Researcher: How does an antibody grip a surface where exposed leucines lie among small polar side chains and charges of both signs? The target is a bacterial ArsR family transcriptional regulator, and the binder is an Fv, numbered sequentially along each chain.

Target: MIEKVIQALSEPKRREILQLVYEKELTSSSIASNFEISAPAISQHLKVLEGAGLVIVRKEGTKRYYGFKKEGFAELKQFIDHF

Starting Fv: VH: QVQLQQSGADLVRPGASVKLSCTASGFTITDRPIHWVKQRPEQGLEWIGRIDPKNGDTKYAPKFQDKATLTADTSSNTAYLQLSSLTSEDTAVYYCGRLSRYPSWGQGTTLTVSS VL: DIVMTQSQKLMSTSVGDRVSITCKASQIVDDVVAWYQQKPGQSPKPLIYLASLRQTGVPDRFTGSGSGTDFTLTINNVQSDDLADYFCLQKSQLPYTFGAGTKLELK

A model of the two together, with the target as the first chain:
């Protein structure tokens, strides 16, 4: 169901994060530094985005890189296209 | 349409205090922290600190911790830099700005400290 | 404090050339580096953030690269309007620190 996706997108900060990781895969610390908010706050936003299937995580050594996951928008796109 | 308008040039005497202003238009200052930067021709750019106008939280570079005080007034959409115990070393151009993904810088305020 | 070193204080070039301006961090800053352009009497103009992403309205002849400690701003097909000071900024750790700048001038 698309409820998690809609809830994840309702927060402006999470939409900004999506736009950023669409351009470049980034660690949570790079995302936090770019938005100048706390690491816990960014981690919480990323948890919501990951749980909604809107970001993909790639591990490289001890680092987690977050990227845009186009497949996570499929249900929302189908819903919009119906109209 | 996003702008940060800074107060005009100021000439002050050593030992005084001064309060420089930075007013936003086209956005609300509570959206992102406001940073302050000092520029002198031979010493380059120095980050003074930042304020989160939403809650008043501040961070300062160590060398400015006893020199600068950052405040904000959300009702006037304005951030302030107060400099105390002025010396000739405080003569500089001071910028306010956002250093996030959507950066903007004010035009700068020239402060001259002269006896 | 993290020191951002721009070893080239002055670079001479010609219109149409390719120029590379370097910035080295004293500690790992990952990719949290920005590049600014400044002309006399003007405030700094943002060019690049997160080492390699161009700000809106910045021509594609400006490219940023690097991660960790070594960063480069490359200007392809230099125009006379590109003659300015260029400096890097790290935002990985407080206090934020700037490079001393590199002045780009015509031969």
């Amino acid at each position: 169901m698309i409820e998690k996706v809609i809830q994840a997108l309702s927060e402006p900060k999470r939409r900004e994060i999506l736009q950023l990781v669409y351009e470049k895969e980034l660690t949570s610390s790079s995302i936090a530094s770019n938005f100048e908010i706390s690491a816990p706050a960014i981690s919480q936003h990323l948890k919501v985005l990951e749980g909604a299937g809107l970001v993909i995580v790639r591990k490289e050594g001890t680092k987690r890189y977050y990227g845009f996951k186009k497949e996570g928008f499929a249900e929302l796109k189908q819903f919009i296209d119906h109209f | 349409q996003v702008q940060l308008q800074q107060s005009g040039a100021d000439l002050v005497r050593p030992g005084a205090s001064v309060k420089l202003s930075c007013t936003a238009s086209g956005f609300t200052i509570t959206d992102r922290p406001i940073h302050w930067v000092k520029q002198r021709p031979e010493q380059g750019l120095e980050w003074i600190g930042r304020i989160d106008p939403k809650n008043g939280d501040t961070k300062y570079a160590p060398k400015f911790q006893d020199k600068a005080t950052l405040t904000a007034d959300t009702s006037s959409n304005t951030a302030y830099l107060q400099l105390s115990s002025l010396t000739s070393e405080d003569t500089a151009v001071y910028y306010c700005g956002r250093l996030s993904r959507y950066p903007s810088w004010g035009q700068g305020t020239t402060l001259t400290v002269s006896s | 404090d993290i020191v951002m070193t721009q070893s080239q204080k002055l670079m001479s070039t010609s219109v149409g050339d390719r120029v590379s301006i370097t910035c080295k961090a004293s500690q790992i800053v990952d990719d949290v580096v920005a590049w600014y352009q400044q002309k006399p009497g003007q405030s700094p103009k943002p060019l690049i953030y997160l080492a390699s992403l161009r700000q809106t309205g910045v021509p594609d002849r400006f490219t940023g690269s690097g991660s960790g400690t070594d960063f480069t701003l490359t200007i392809n097909n230099v125009q006379s309007d590109d003659l300015a000071d260029y400096f890097c900024l790290q935002k990985s750790q407080l206090p934020y620190t700037f490079g001393a700048g590199t002045k780009l001038e015509l031969k």

Modeller: It has to cover the leucines while satisfying the polar groups around them. All structures and binding outcomes here are computed, not measured.

Researcher: How does a mutant with light-chain K91R and S92L fare against the starting design?

Modeller: It is predicted to fare better and becomes the reference. In CDR-L3, R91 keeps lysine's salt bridge to target E36 and adds a hydrogen bond to the target's S33 backbone. L92, like serine, only grazes S33. The new bond may help, but this pair cannot separate the replacements.

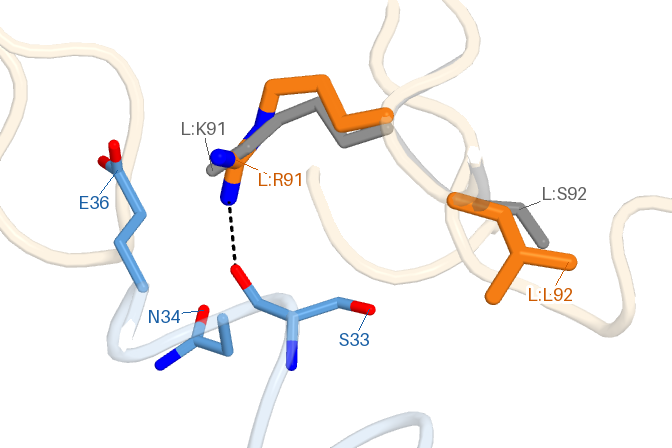
Light-chain K91R and S92L by target S33, N34 and E36, with old side chains gray, new ones orange and the target's blue. The close-ups each come from a single predicted structure, whose polar contacts are dashed; the discussion ignores those that don't recur across predictions.

Researcher: I need something at least as good as the reference. Does light-chain L92I clear that bar?

Modeller: Yes, the prediction roughly matches it. Either isomer just brushes target S33, so branching seems unimportant here. L92 stays.

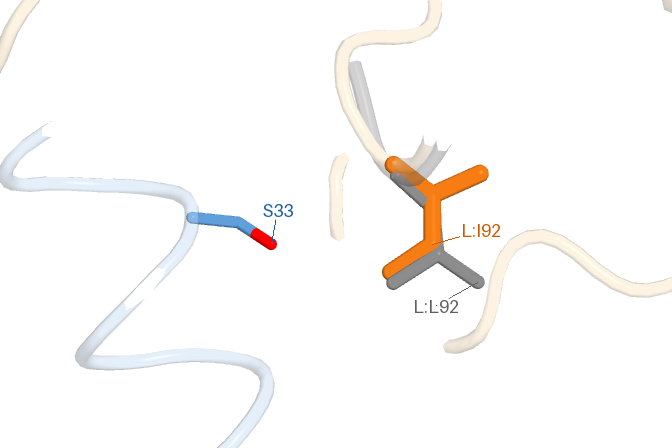
Light-chain L92I beside target S33.

Researcher: Weaker or stronger with light-chain D31G?

Modeller: Neither, in the model, so D31 stays. Glycine gives up this CDR-L1 residue's salt bridge to target K24 and hydrogen bond to S30. Two other salt bridges go, while heavy-chain S100 gains packing on target E36. Aspartate's contacts may barely repay the cost of shedding its water.

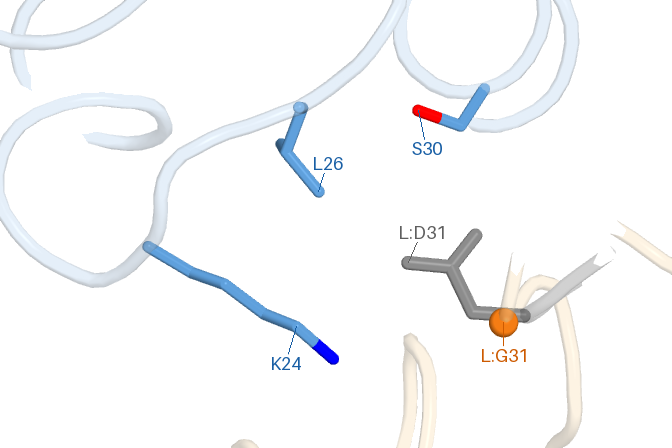
Light-chain D31G near target K24, L26 and S30.

Researcher: Which way, if any, do heavy-chain P33A and light-chain L50R together move binding?

Modeller: Sharply downward, as computed, and neither is kept. P33 in CDR-H1 rests against target E36, and L50 in CDR-L2 against L20, L26 and N34. The mutant cannot be placed reliably, and either replacement could be responsible.

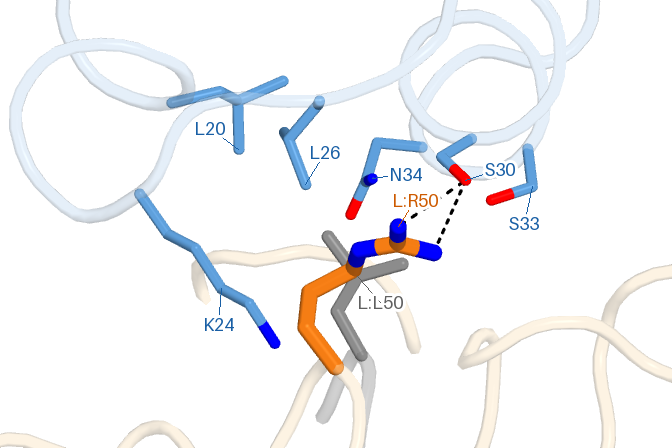
Light-chain L50R among target L20, K24, L26 and N34.

Researcher: How does light-chain D31Q compare with the reference?

Modeller: It is predicted to do better and takes over as reference. Glutamine loses the K24 salt bridge but keeps a hydrogen bond to target S30, adds bonds to the E25 and T27 backbone, and lies against K24, L26, S30 and Y65. Its longer, neutral side chain seems to suit this loop. Light-chain D30 also gains a bond to target T27, and L92 settles on S29, although heavy-chain R32 loses its salt bridge to E16.

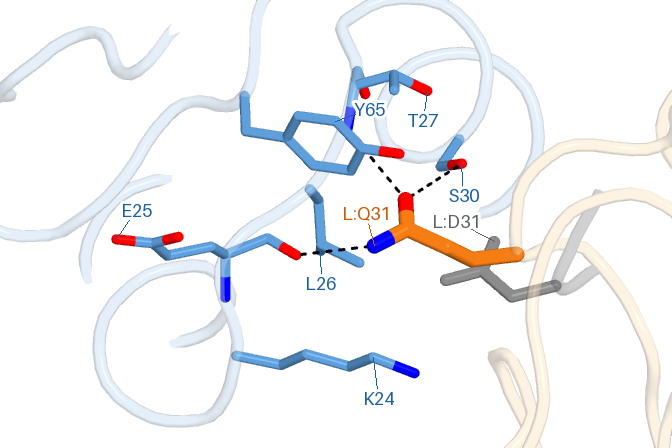
Light-chain D31Q with target K24, E25, L26, T27, S30 and Y65.

Researcher: Does light-chain L50R alone at least equal the reference?

Modeller: No, it is predicted to fall far short, so L50 stays. Leucine covers target L20, L26, S30 and N34, and its backbone bonds to K24. Arginine yields no trustworthy pose, plausibly because it forces a long, charged group onto a greasy patch beside a lysine.

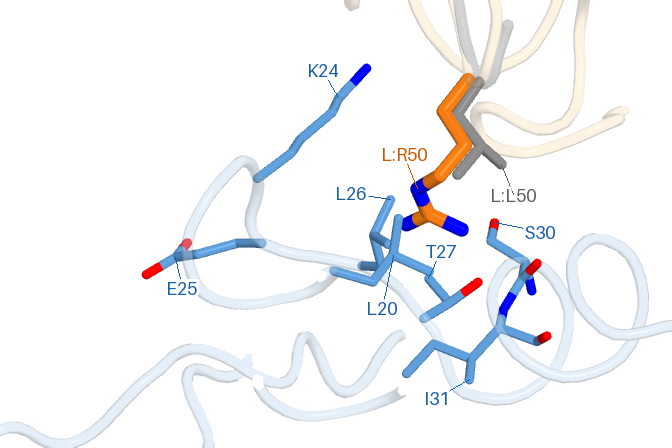
Light-chain L50R laid onto the earlier pose, near target L20, K24, L26 and S30.

Researcher: Is the light-chain R91K reversion weaker or stronger?

Modeller: Weaker, by prediction, so R91 remains. Lysine keeps the hydrogen bond from its own backbone to target S33 but loses arginine's bond to the S33 backbone. Both are positive, so the guanidinium group's reach and hydrogen bonding probably make the difference.

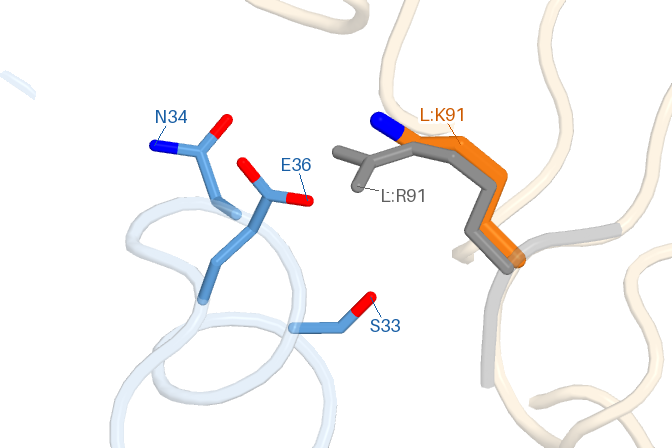
Light-chain R91K by target S33, N34 and E36.

Researcher: Where do light-chain V32L and L53E take binding?

Modeller: Steeply down in the model, and both are dropped. V32 sits against target S30 and S33, and L53 against K24. Leucine might crowd the serines, or glutamate might spoil nonpolar packing, but without a dependable pose the cause stays open.

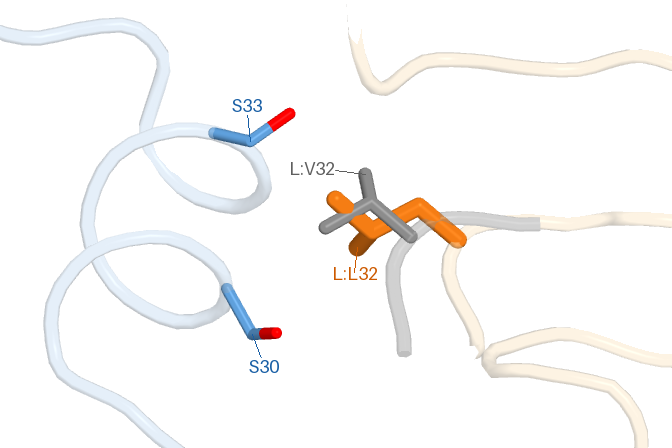
Light-chain V32L facing target S30 and S33.

Researcher: How does heavy-chain R101P with light-chain V32A fare?

Modeller: Better, the model says, and this is the new reference. In CDR-H3, arginine only skims target E16, Q19 and N34, and proline only N34. Alanine eases away from target S30 and S33. These contacts don't explain the gain. A stiffer loop or less crowding could contribute, but neither replacement is tested alone.

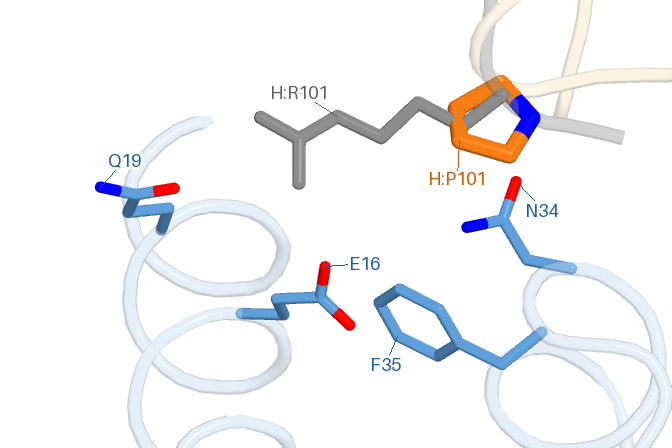
Heavy-chain R101P near target E16, Q19, N34 and F35.

Researcher: Is light-chain Q55T at least as good?

Modeller: Yes, it is predicted to be about level. Neither residue at this CDR-L2 position makes lasting contact with the target. Q55 is retained.

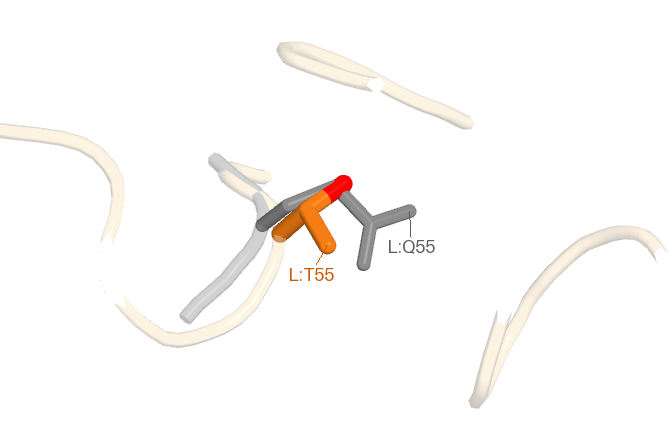
Light-chain Q55T, with no target residue close enough to draw.

Researcher: Stronger or weaker with heavy-chain P101V and light-chain L53I?

Modeller: Weaker in the prediction, so the reference stands. Valine merely brushes target N34 and F35. Isoleucine holds target K24 but loses leucine's packing on E23, and light-chain R91 loses a backbone bond to target S33. Either lost packing or a looser CDR-H3 could be the cause.

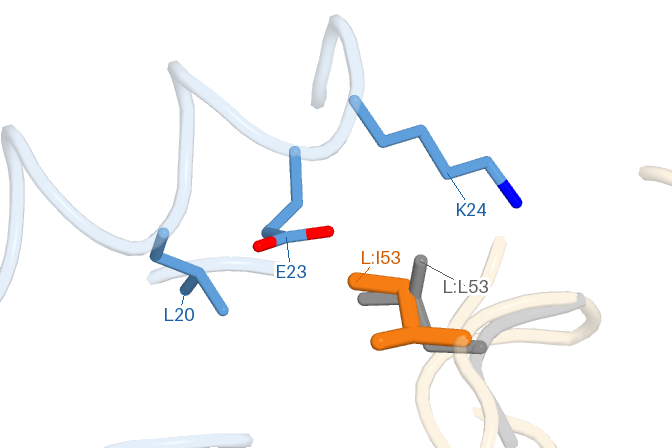
Light-chain L53I beside target L20, E23 and K24.

Researcher: In what direction, if any, does light-chain Q31N shift binding?

Modeller: Far downward, as modelled, so Q31 stays. Asparagine keeps packing on target L26 and a bond from its own backbone to S30. It loses the side-chain bond to S30, the bonds to the E25 and T27 backbone, and packing on S30 and Y65. One methylene shorter, the amide apparently cannot reach its partners. New contacts between heavy-chain S100 and target N34 don't compensate.

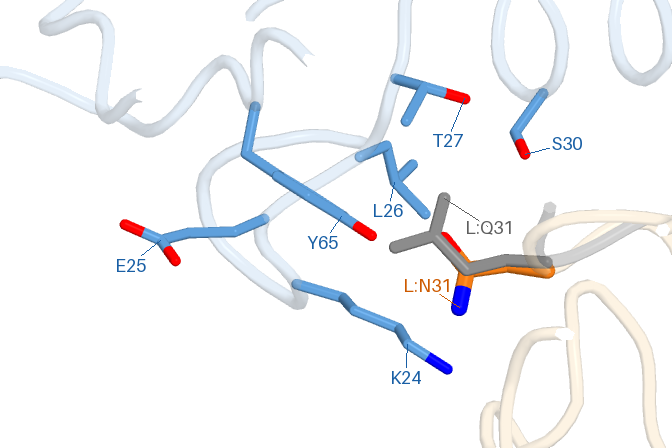
Light-chain Q31N with target E25, L26, T27, S30 and Y65.

Researcher: How does heavy-chain Y102P measure up?

Modeller: It is predicted to fare better and becomes the reference. Neither residue steadily touches the target, but nearby heavy-chain S100 now packs against target E36 and hydrogen-bonds to it. A second consecutive proline may shape CDR-H3 to present that serine.

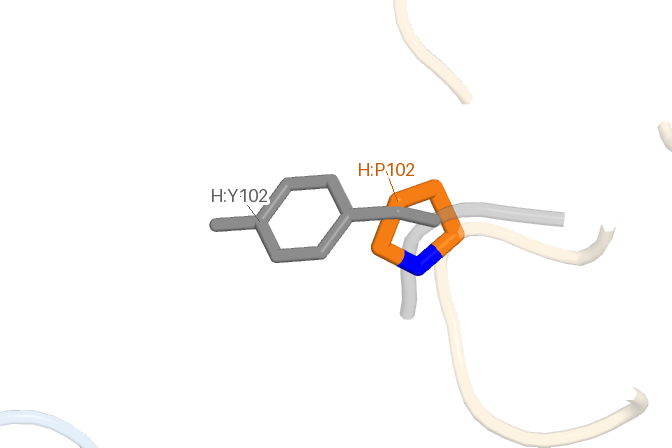
Heavy-chain Y102P, with no target residue near enough to show.

Researcher: Does light-chain D30Y with L50M meet the reference's standard?

Modeller: No, the prediction is far below it, and neither is kept. Tyrosine lies on target T27 and S29 but forfeits aspartate's hydrogen bond to T27 and salt bridge to K63. Methionine loses the packing on target L20 and the backbone bond to K24. Light-chain L53 and R91 also lose contacts, so the damage cannot be pinned on one replacement.

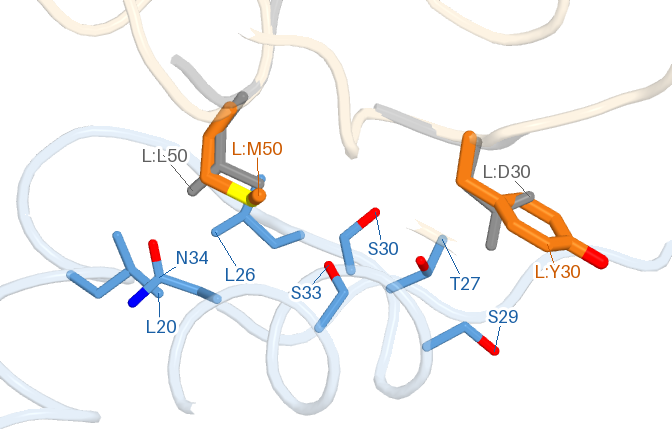
Light-chain D30Y and L50M near target L20, L26, T27 and S29.

Researcher: Weaker or stronger with light-chain I28L and A51R?

Modeller: Much weaker, as computed, so both are discarded. Position 28 loses its faint touch on target K63, while arginine, replacing an alanine that grazes target K24, brings like charges together. Light-chain D30 gains a bond to target S30 but loses its K63 salt bridge, L50 loses its K24 bond, and L92 leaves S29. Repulsion is plausible, though not isolated.

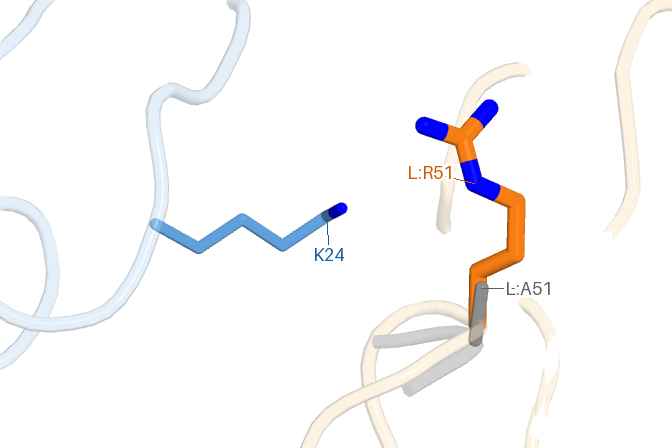
Light-chain A51R next to target K24.

Researcher: Which way does light-chain D30G move binding?

Modeller: Strongly downward in the model, so D30 stays. The contacts with target T27 and K63 vanish, and the Fv adopts a different pose in which glycine only skims target E23. The aspartate probably helps fix the binder's orientation.

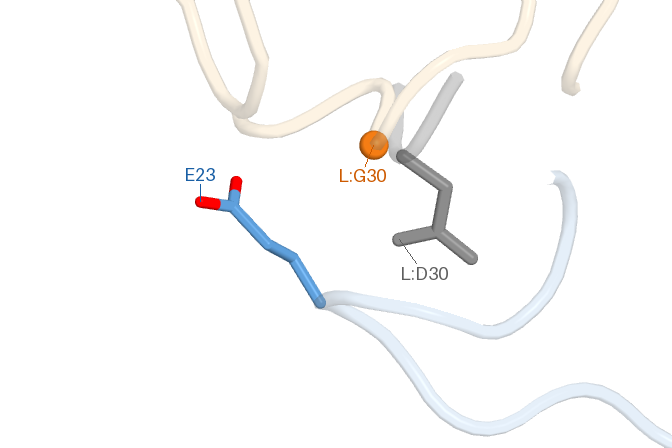
Light-chain D30G near target E23, with the old binder laid onto the new pose.

Researcher: Which design is best overall?

Modeller: The one combining light-chain D31Q, V32A, K91R and S92L with heavy-chain R101P and Y102P. It is predicted to bind far better than the start, with a confidently modelled interface.

Final Fv: VH: QVQLQQSGADLVRPGASVKLSCTASGFTITDRPIHWVKQRPEQGLEWIGRIDPKNGDTKYAPKFQDKATLTADTSSNTAYLQLSSLTSEDTAVYYCGRLSPPPSWGQGTTLTVSS VL: DIVMTQSQKLMSTSVGDRVSITCKASQIVDQAVAWYQQKPGQSPKPLIYLASLRQTGVPDRFTGSGSGTDFTLTINNVQSDDLADYFCLQRLQLPYTFGAGTKLELK

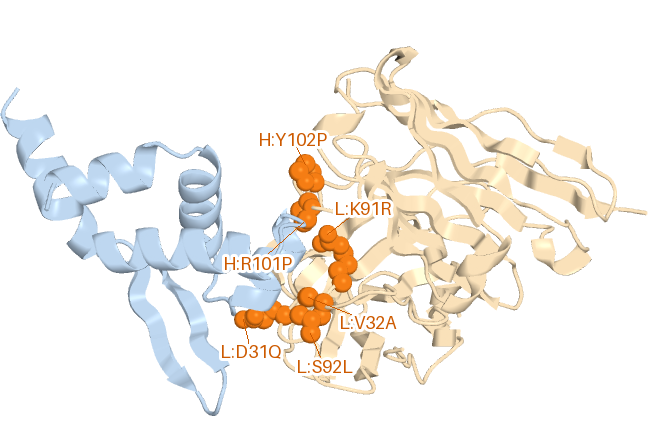
The final complex, with the target pale blue, the binder pale orange and side chains that differ from the start as orange spheres.

Researcher: What does this target want from a binder?

Modeller: The predictions favor an interface carried largely by the light chain: aspartate at 30 for target T27 and K63, glutamine at 31 for the E25 and T27 backbone and S30, leucine at 50 over L20 and L26, and arginine at 91 for S33 and E36. Light-chain S52 bonds to target K24, and L53 packs on E23 and K24. Heavy-chain P33, H35 and S100 gather around target E36, with prolines at 101 and 102 perhaps bracing CDR-H3.

In the light chain, the predictions argue against removing the side chain at 30, shortening the amide at 31, putting arginine at 50 or returning to lysine at 91. Bulk at 32 and positive charge at 51 are suspect too, though on the evidence of paired replacements only.